# Designing a minibinder against a Trichinella DUF4440 protein

The target, a DUF4440 domain-containing protein from Trichinella: MAVNDAEINEGWKLNFQAQPKLFPLEFSGLINKELREKLEKRIEDYSKQLISANWNSLDGFFYPTNAKVIFPDGKTVNSKEEIVNRLKKESEEKKHQVSYRVEEVVGCDDWAFTRGTFKIQLDKQELDHGKYIIVWRKYKDEYMIYNFIFNSSKSEAK

The starting binder, a 65-residue helical design: QEEEEEENEQMLRYAEEMRESILEAFEEEAEEDEDGSEEARERRQRRKERPLSLFQMILERLLQQ

Modelled complex:
């Protein structure tokens, strides 16, 4: 089937011609330098807390309810406490440095996402790299991680 | 080739889990203003219309991963 079923079934809003201002150019291109810089800083701060083992500070990056992380092994963790505990356990087993590169940022009111790549190193030796998406949701005027999925490119290679 | 197809299937599973989570959050926001003021009702309406478009973009990115 050449036609995207999800686009047809859910895309009726894109064909909703009575309200063209519901999809203004700034919505699709609402990403501006300010939002991108803000979220790049947020991700950088997140990685610094992870590397520095500042678990109380790291906890504050996740949306307080229903935050979800989908790890490369396919397991989904659905509570902020368990997310932090798993990150802590993995960080203590691997004294590694994580870096993120932001390739795309899109925002809409209380929601945004960032898409990009990550790299994990130990003593400057690359251990892993891959792709990620973070869905951000505002809580008290601060973007918090609501969904975080990342997939290792090395763990998929044989 | 075959390894890329396995990665795509895994990403589709991840996308479905994120899709359900995001849709649930949108419905939660829509329901919390049931007895709200007129101002709160207007905010809910604006949020409903915008998040759906953002969700569509996120889903497309997930499916391209």

The site lies mostly on the target's β-strands and neighboring loops, and mixes hydrophobic, polar and charged side chains. All structures and effects described here come from computation, not experiment. Each round makes one swap in the binder and compares it with the current lead, the best design so far.

## The two helices

Round 1 makes L52I in helix 2, and the result is predicted to bind comparably to the starting design. The swap only moves the branch point of a hydrophobic side chain. Neither version docks convincingly, so the start remains the current lead.

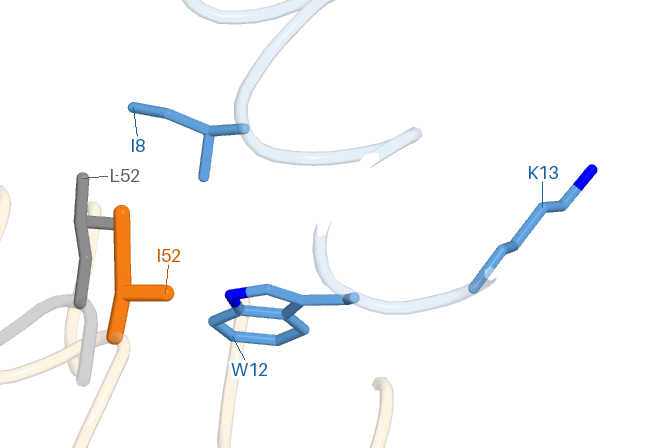
L52I near target I8, W12 and K13, with the old side chain gray, the new one orange and target residues blue. Only one of the repeated predictions is pictured each time, with dashes for its possible hydrogen bonds; only those that persist from model to model count as bonds in the text.

Next comes Q10P in helix 1, which leaves predicted binding about the same. Proline tends to disrupt helices, but with no reliable pose before or after, the round says little about this position. The swap is dropped.

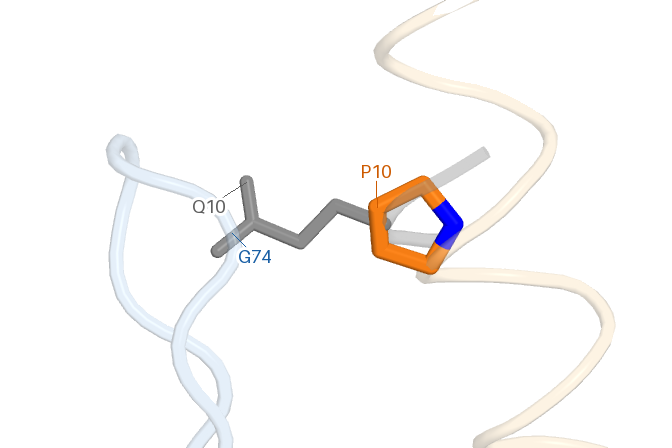
Q10P near target G74, with the old binder laid onto the new pose.

With E3W in round 3, predicted binding holds steady. A large aromatic replaces an acid near the start of helix 1, yet the binder's placement stays uncertain. The current lead is unchanged.

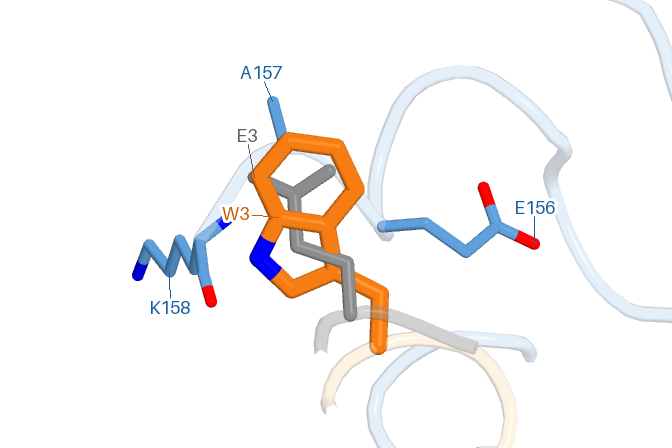
E3W near target E156, A157 and K158.

Relative to the current lead, P51A in helix 2 is predicted to favor complex formation strongly. The binder now has a well-defined pose, with A51 resting against target W111. Alanine restores the backbone NH that proline lacks, so it probably allows a more regular helix while offering a small nonpolar surface to the indole. This design becomes the current lead.

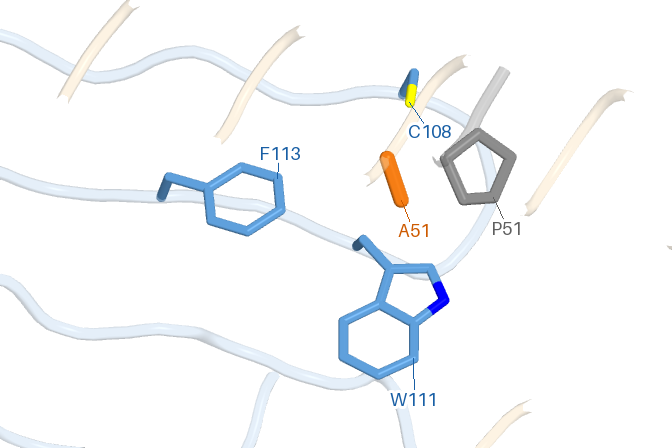
P51A with target C108, W111 and F113.

## Polar contacts and the surface around target W111

Round 5, R61N in helix 2, brings no real change in predicted binding. R61 lies against target E104 and R115 and forms a salt bridge with E104. Asparagine keeps both neighbors and hydrogen-bonds to E104 instead, while binder I58 also reaches E104. The charge appears dispensable, and the current lead keeps R61.

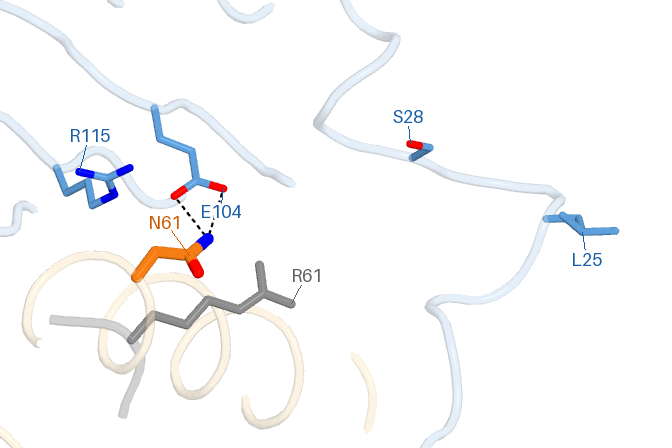
R61N with target E104 and R115.

The binder with M18T, in helix 1, is predicted to bind more strongly than the current lead. M18 touches target V135, N147 and I149, whereas the shorter threonine touches only N147 and hydrogen-bonds to it. Elsewhere, binder Q10 gains contact with target N151 and a hydrogen bond to the S152 backbone, binder M11 reaches target F150, and binder E7 loses its hydrogen bond to target S153.

A small hydroxyl-bearing residue plausibly suits the amide of N147 better than methionine does, though the resettling of helix 1 may contribute. The current lead now carries P51A+M18T.

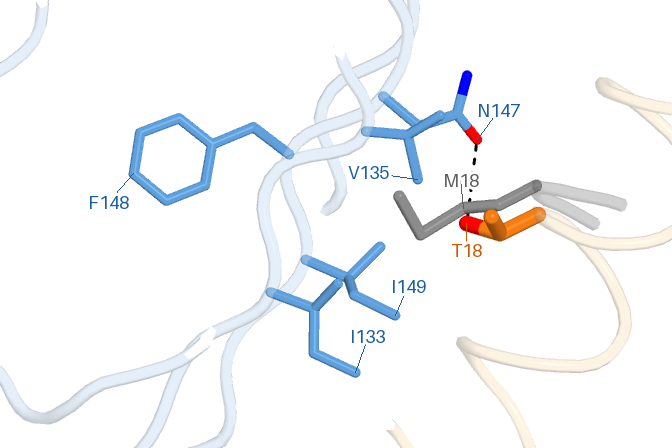
M18T with target V135, N147 and I149.

Consider F26M, further along helix 1: it hurts predicted binding badly. Methionine still touches target W111, as phenylalanine does, but the pose shifts. Binder Q10 leaves target N151 and S152, and binder M11 leaves target I149. Target D110 gains a salt bridge with binder R47 but also comes close to the like-charged binder E29. The rigid ring probably seats the binder against W111 in a way a flexible chain cannot, and F26 stays.

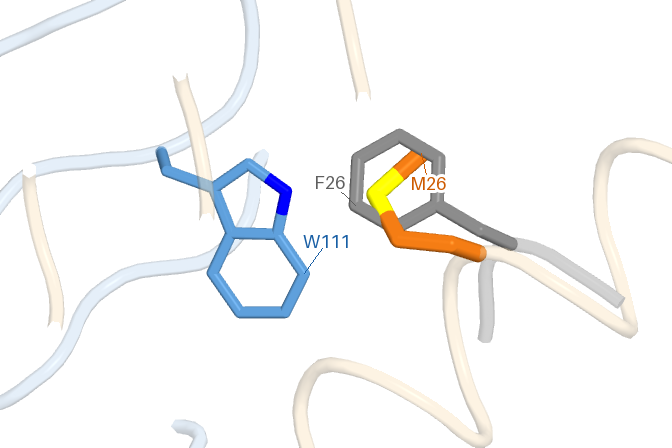
F26M beside target W111, with the old binder laid onto the new pose.

For E49S in helix 2, predicted binding is essentially level. E49 forms a salt bridge with target K21, while serine finds no lasting partner, and binder Q10 slips off target N151. Exposed ion pairs compete with water, which may explain why this one matters so little. The swap is not kept.

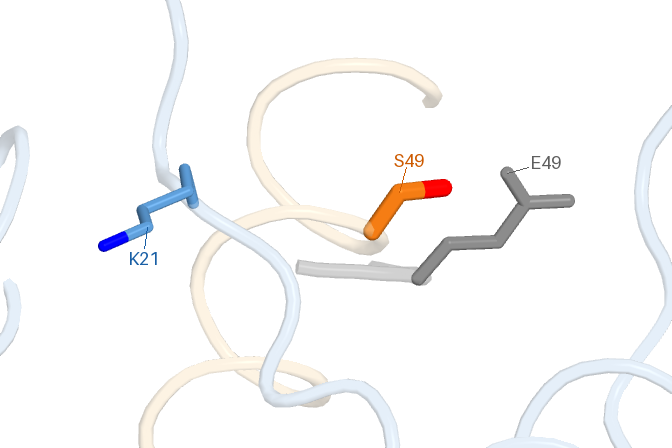
E49S near target K21.

Round 9 tries R61I, which seems to leave modelled complex formation unaffected. Isoleucine still lies against target E104 and R115, without the salt bridge. Hydrogen bonds also vanish from binder Q10, L62 and Q65 to target S152, K131 and E103, respectively. Charged, polar and nonpolar residues thus all appear acceptable at position 61, and arginine remains.

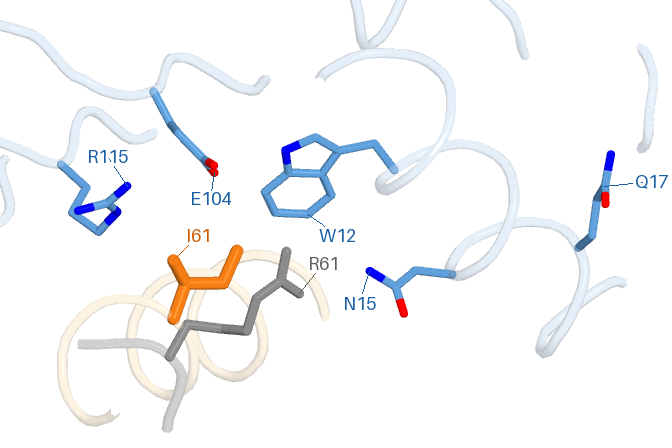
R61I with target E104 and R115.

## The hydrophobic strand surface and its borders

F55P, in helix 2, gives a far worse predicted binder. F55 covers target F113, I133 and V135, while proline leaves that patch and only grazes target W12. The pose shifts: binder L54 moves onto target W111 and A112, and binder Q10 and M11 lose contacts around target I149 to S152. Lost hydrophobic packing and a distorted helix are both likely causes, and this swap cannot separate them. It is discarded.

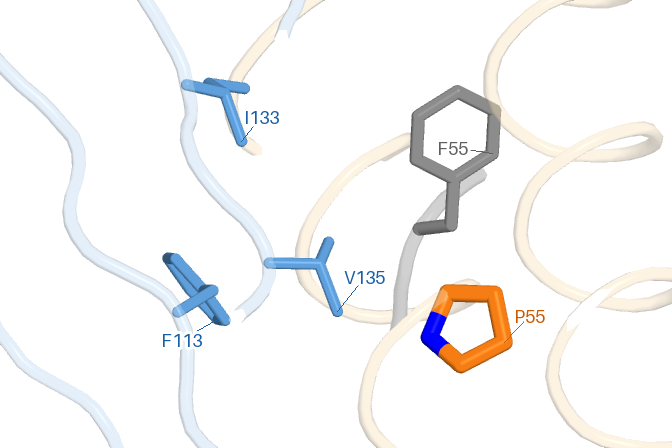
F55P with target F113, I133 and V135.

The binder with E7Q, early in helix 1, is expected to bind about as well as the current lead. Both residues lie along target N151, S152 and S153, and glutamine adds a hydrogen bond to the S152 backbone. This polar loop seems indifferent to the choice of acid or amide, and E7 stays.

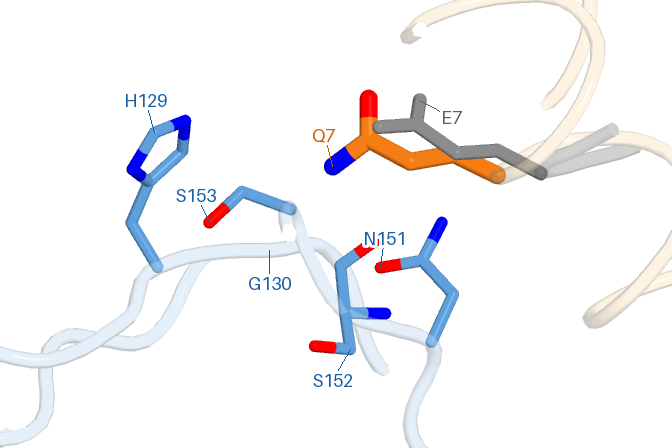
E7Q with target N151, S152 and S153.

Round 12 turns to R47K in helix 2, which does not appreciably alter predicted binding. Lysine touches target D109 just as arginine does, keeping a long, positive side chain beside the acid. The current lead stands.

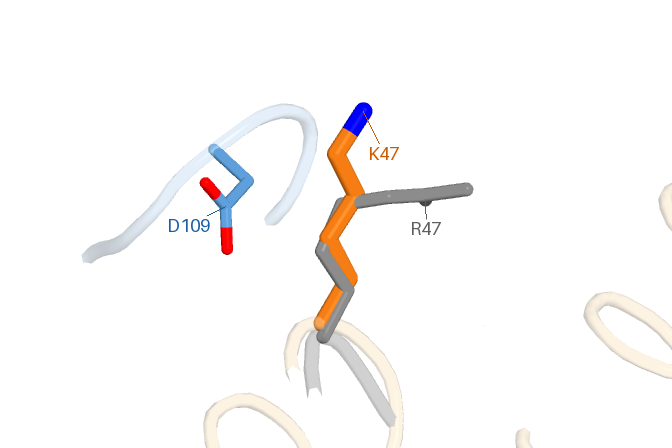
R47K beside target D109.

With F55M, predicted binding holds steady. Methionine keeps target F113 and I133, trading V135 for W12. Binder I22 also loses target V135, while binder Y14 gains a hydrogen bond to the target P72 backbone, and binder A15 and E16 gain hydrogen bonds to target W12. Set beside F55P, this suggests that position 55 needs a sizable, helix-compatible hydrophobic residue, not necessarily a ring. F55 is retained.

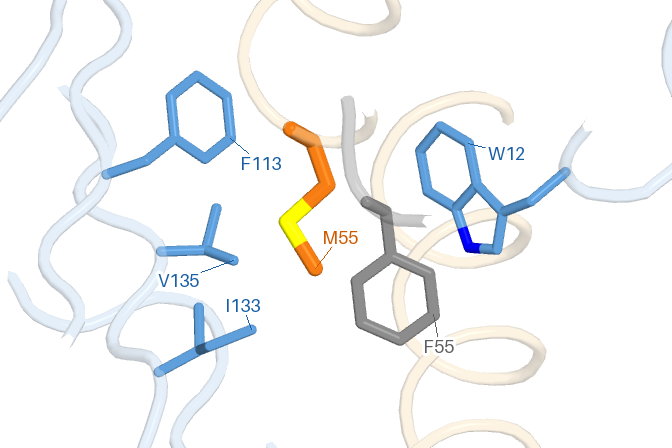
F55M with target W12, F113, I133 and V135.

Relative to the current lead, Y14K in helix 1 appears neutral for modelled complex formation. Y14 lies against target I70, G74, I149 and F150 and hydrogen-bonds to E156. Lysine still touches I70 and I149, and it hydrogen-bonds to N151 and the backbones of F71, P72 and F150. Binder E7 regains target S153, while binder Q10 and L62 lose contacts. The new polar bonds may offset the missing ring, and the swap is not carried forward.

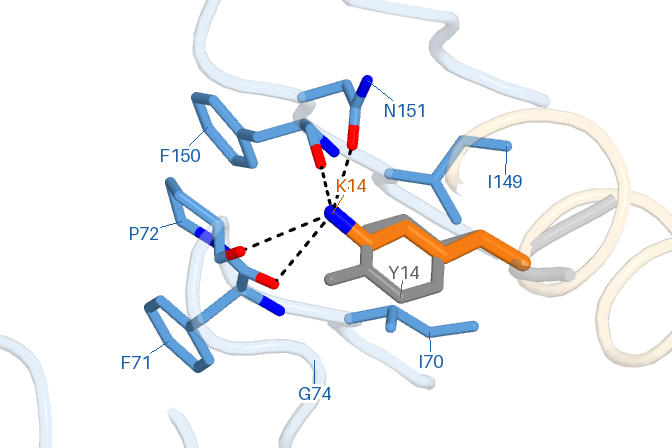
Y14K with target I70, F71, P72, I149, F150 and N151.

M57G, in helix 2, produces no clear change in predicted binding. Glycine gives up methionine's contact with target V106, and binder Q10 and Q65 lose hydrogen bonds to target S152 and E103. Glycine also tends to loosen helices, so the contacts do not explain this tolerance. The current lead keeps M57.

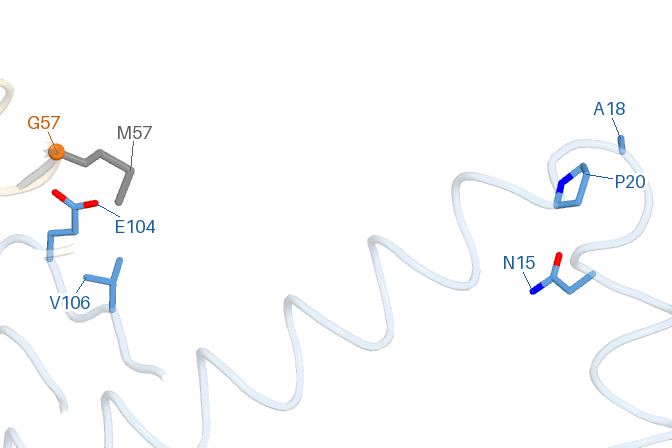
M57G near target E104 and V106.

The binder with S53A, also in helix 2, is predicted to be comparable to the current lead. Serine has no consistent partner, whereas alanine touches target F23. Binder L54 reaches F23 too, binder M57 and R61 meet target W12, and binder Q10 loses target N151. The added contacts bring no evident benefit, so the swap is set aside.

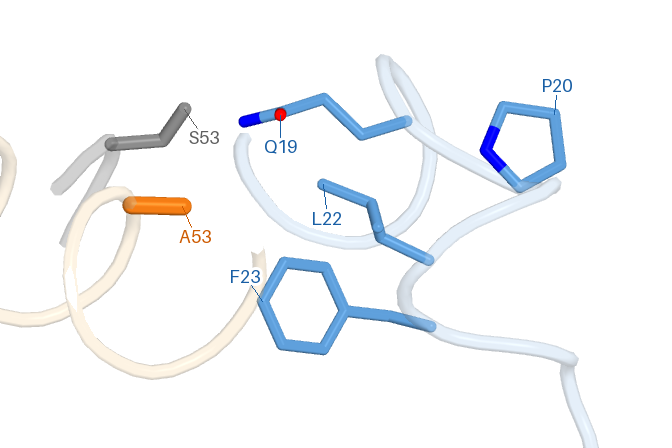
S53A with target P20, L22 and F23.

## The complete interface

The best design is P51A+M18T, which has a confidently modelled interface and is predicted to bind far better than the start.

Its sequence: QEEEEEENEQMLRYAEETRESILEAFEEEAEEDEDGSEEARERRQRRKERALSLFQMILERLLQQ

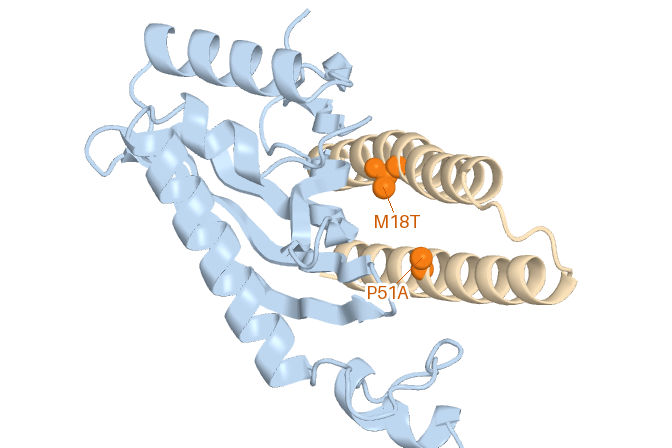
The whole final complex, with the target pale blue, the binder pale orange and the side chains that differ from the start as orange spheres.

The predictions favor two regular helices laid across the target's hydrophobic strands. Target W111 is met by binder I22, A25, F26 and A51, with alanine much preferred to proline at 51 and phenylalanine to methionine at 26. The patch of target F113, I133 and V135 takes a large hydrophobic residue at binder position 55, either phenylalanine or methionine. Binder L54, I58, L59 and L62 extend that packing, and M11 covers target I149 and F150, though none of these is tested.

Beside target N147, the predictions favor a small hydrogen-bonding residue, threonine, at binder position 18. Position 14 accepts tyrosine or lysine, both long enough to lie against target I70 and I149. Positions 7, 47, 49, 53, 57 and 61 tolerate the swaps tried, and extra contacts or salt bridges there offer little predicted gain. The choices to avoid are proline at binder positions 51 and 55, and methionine in place of the ring at 26.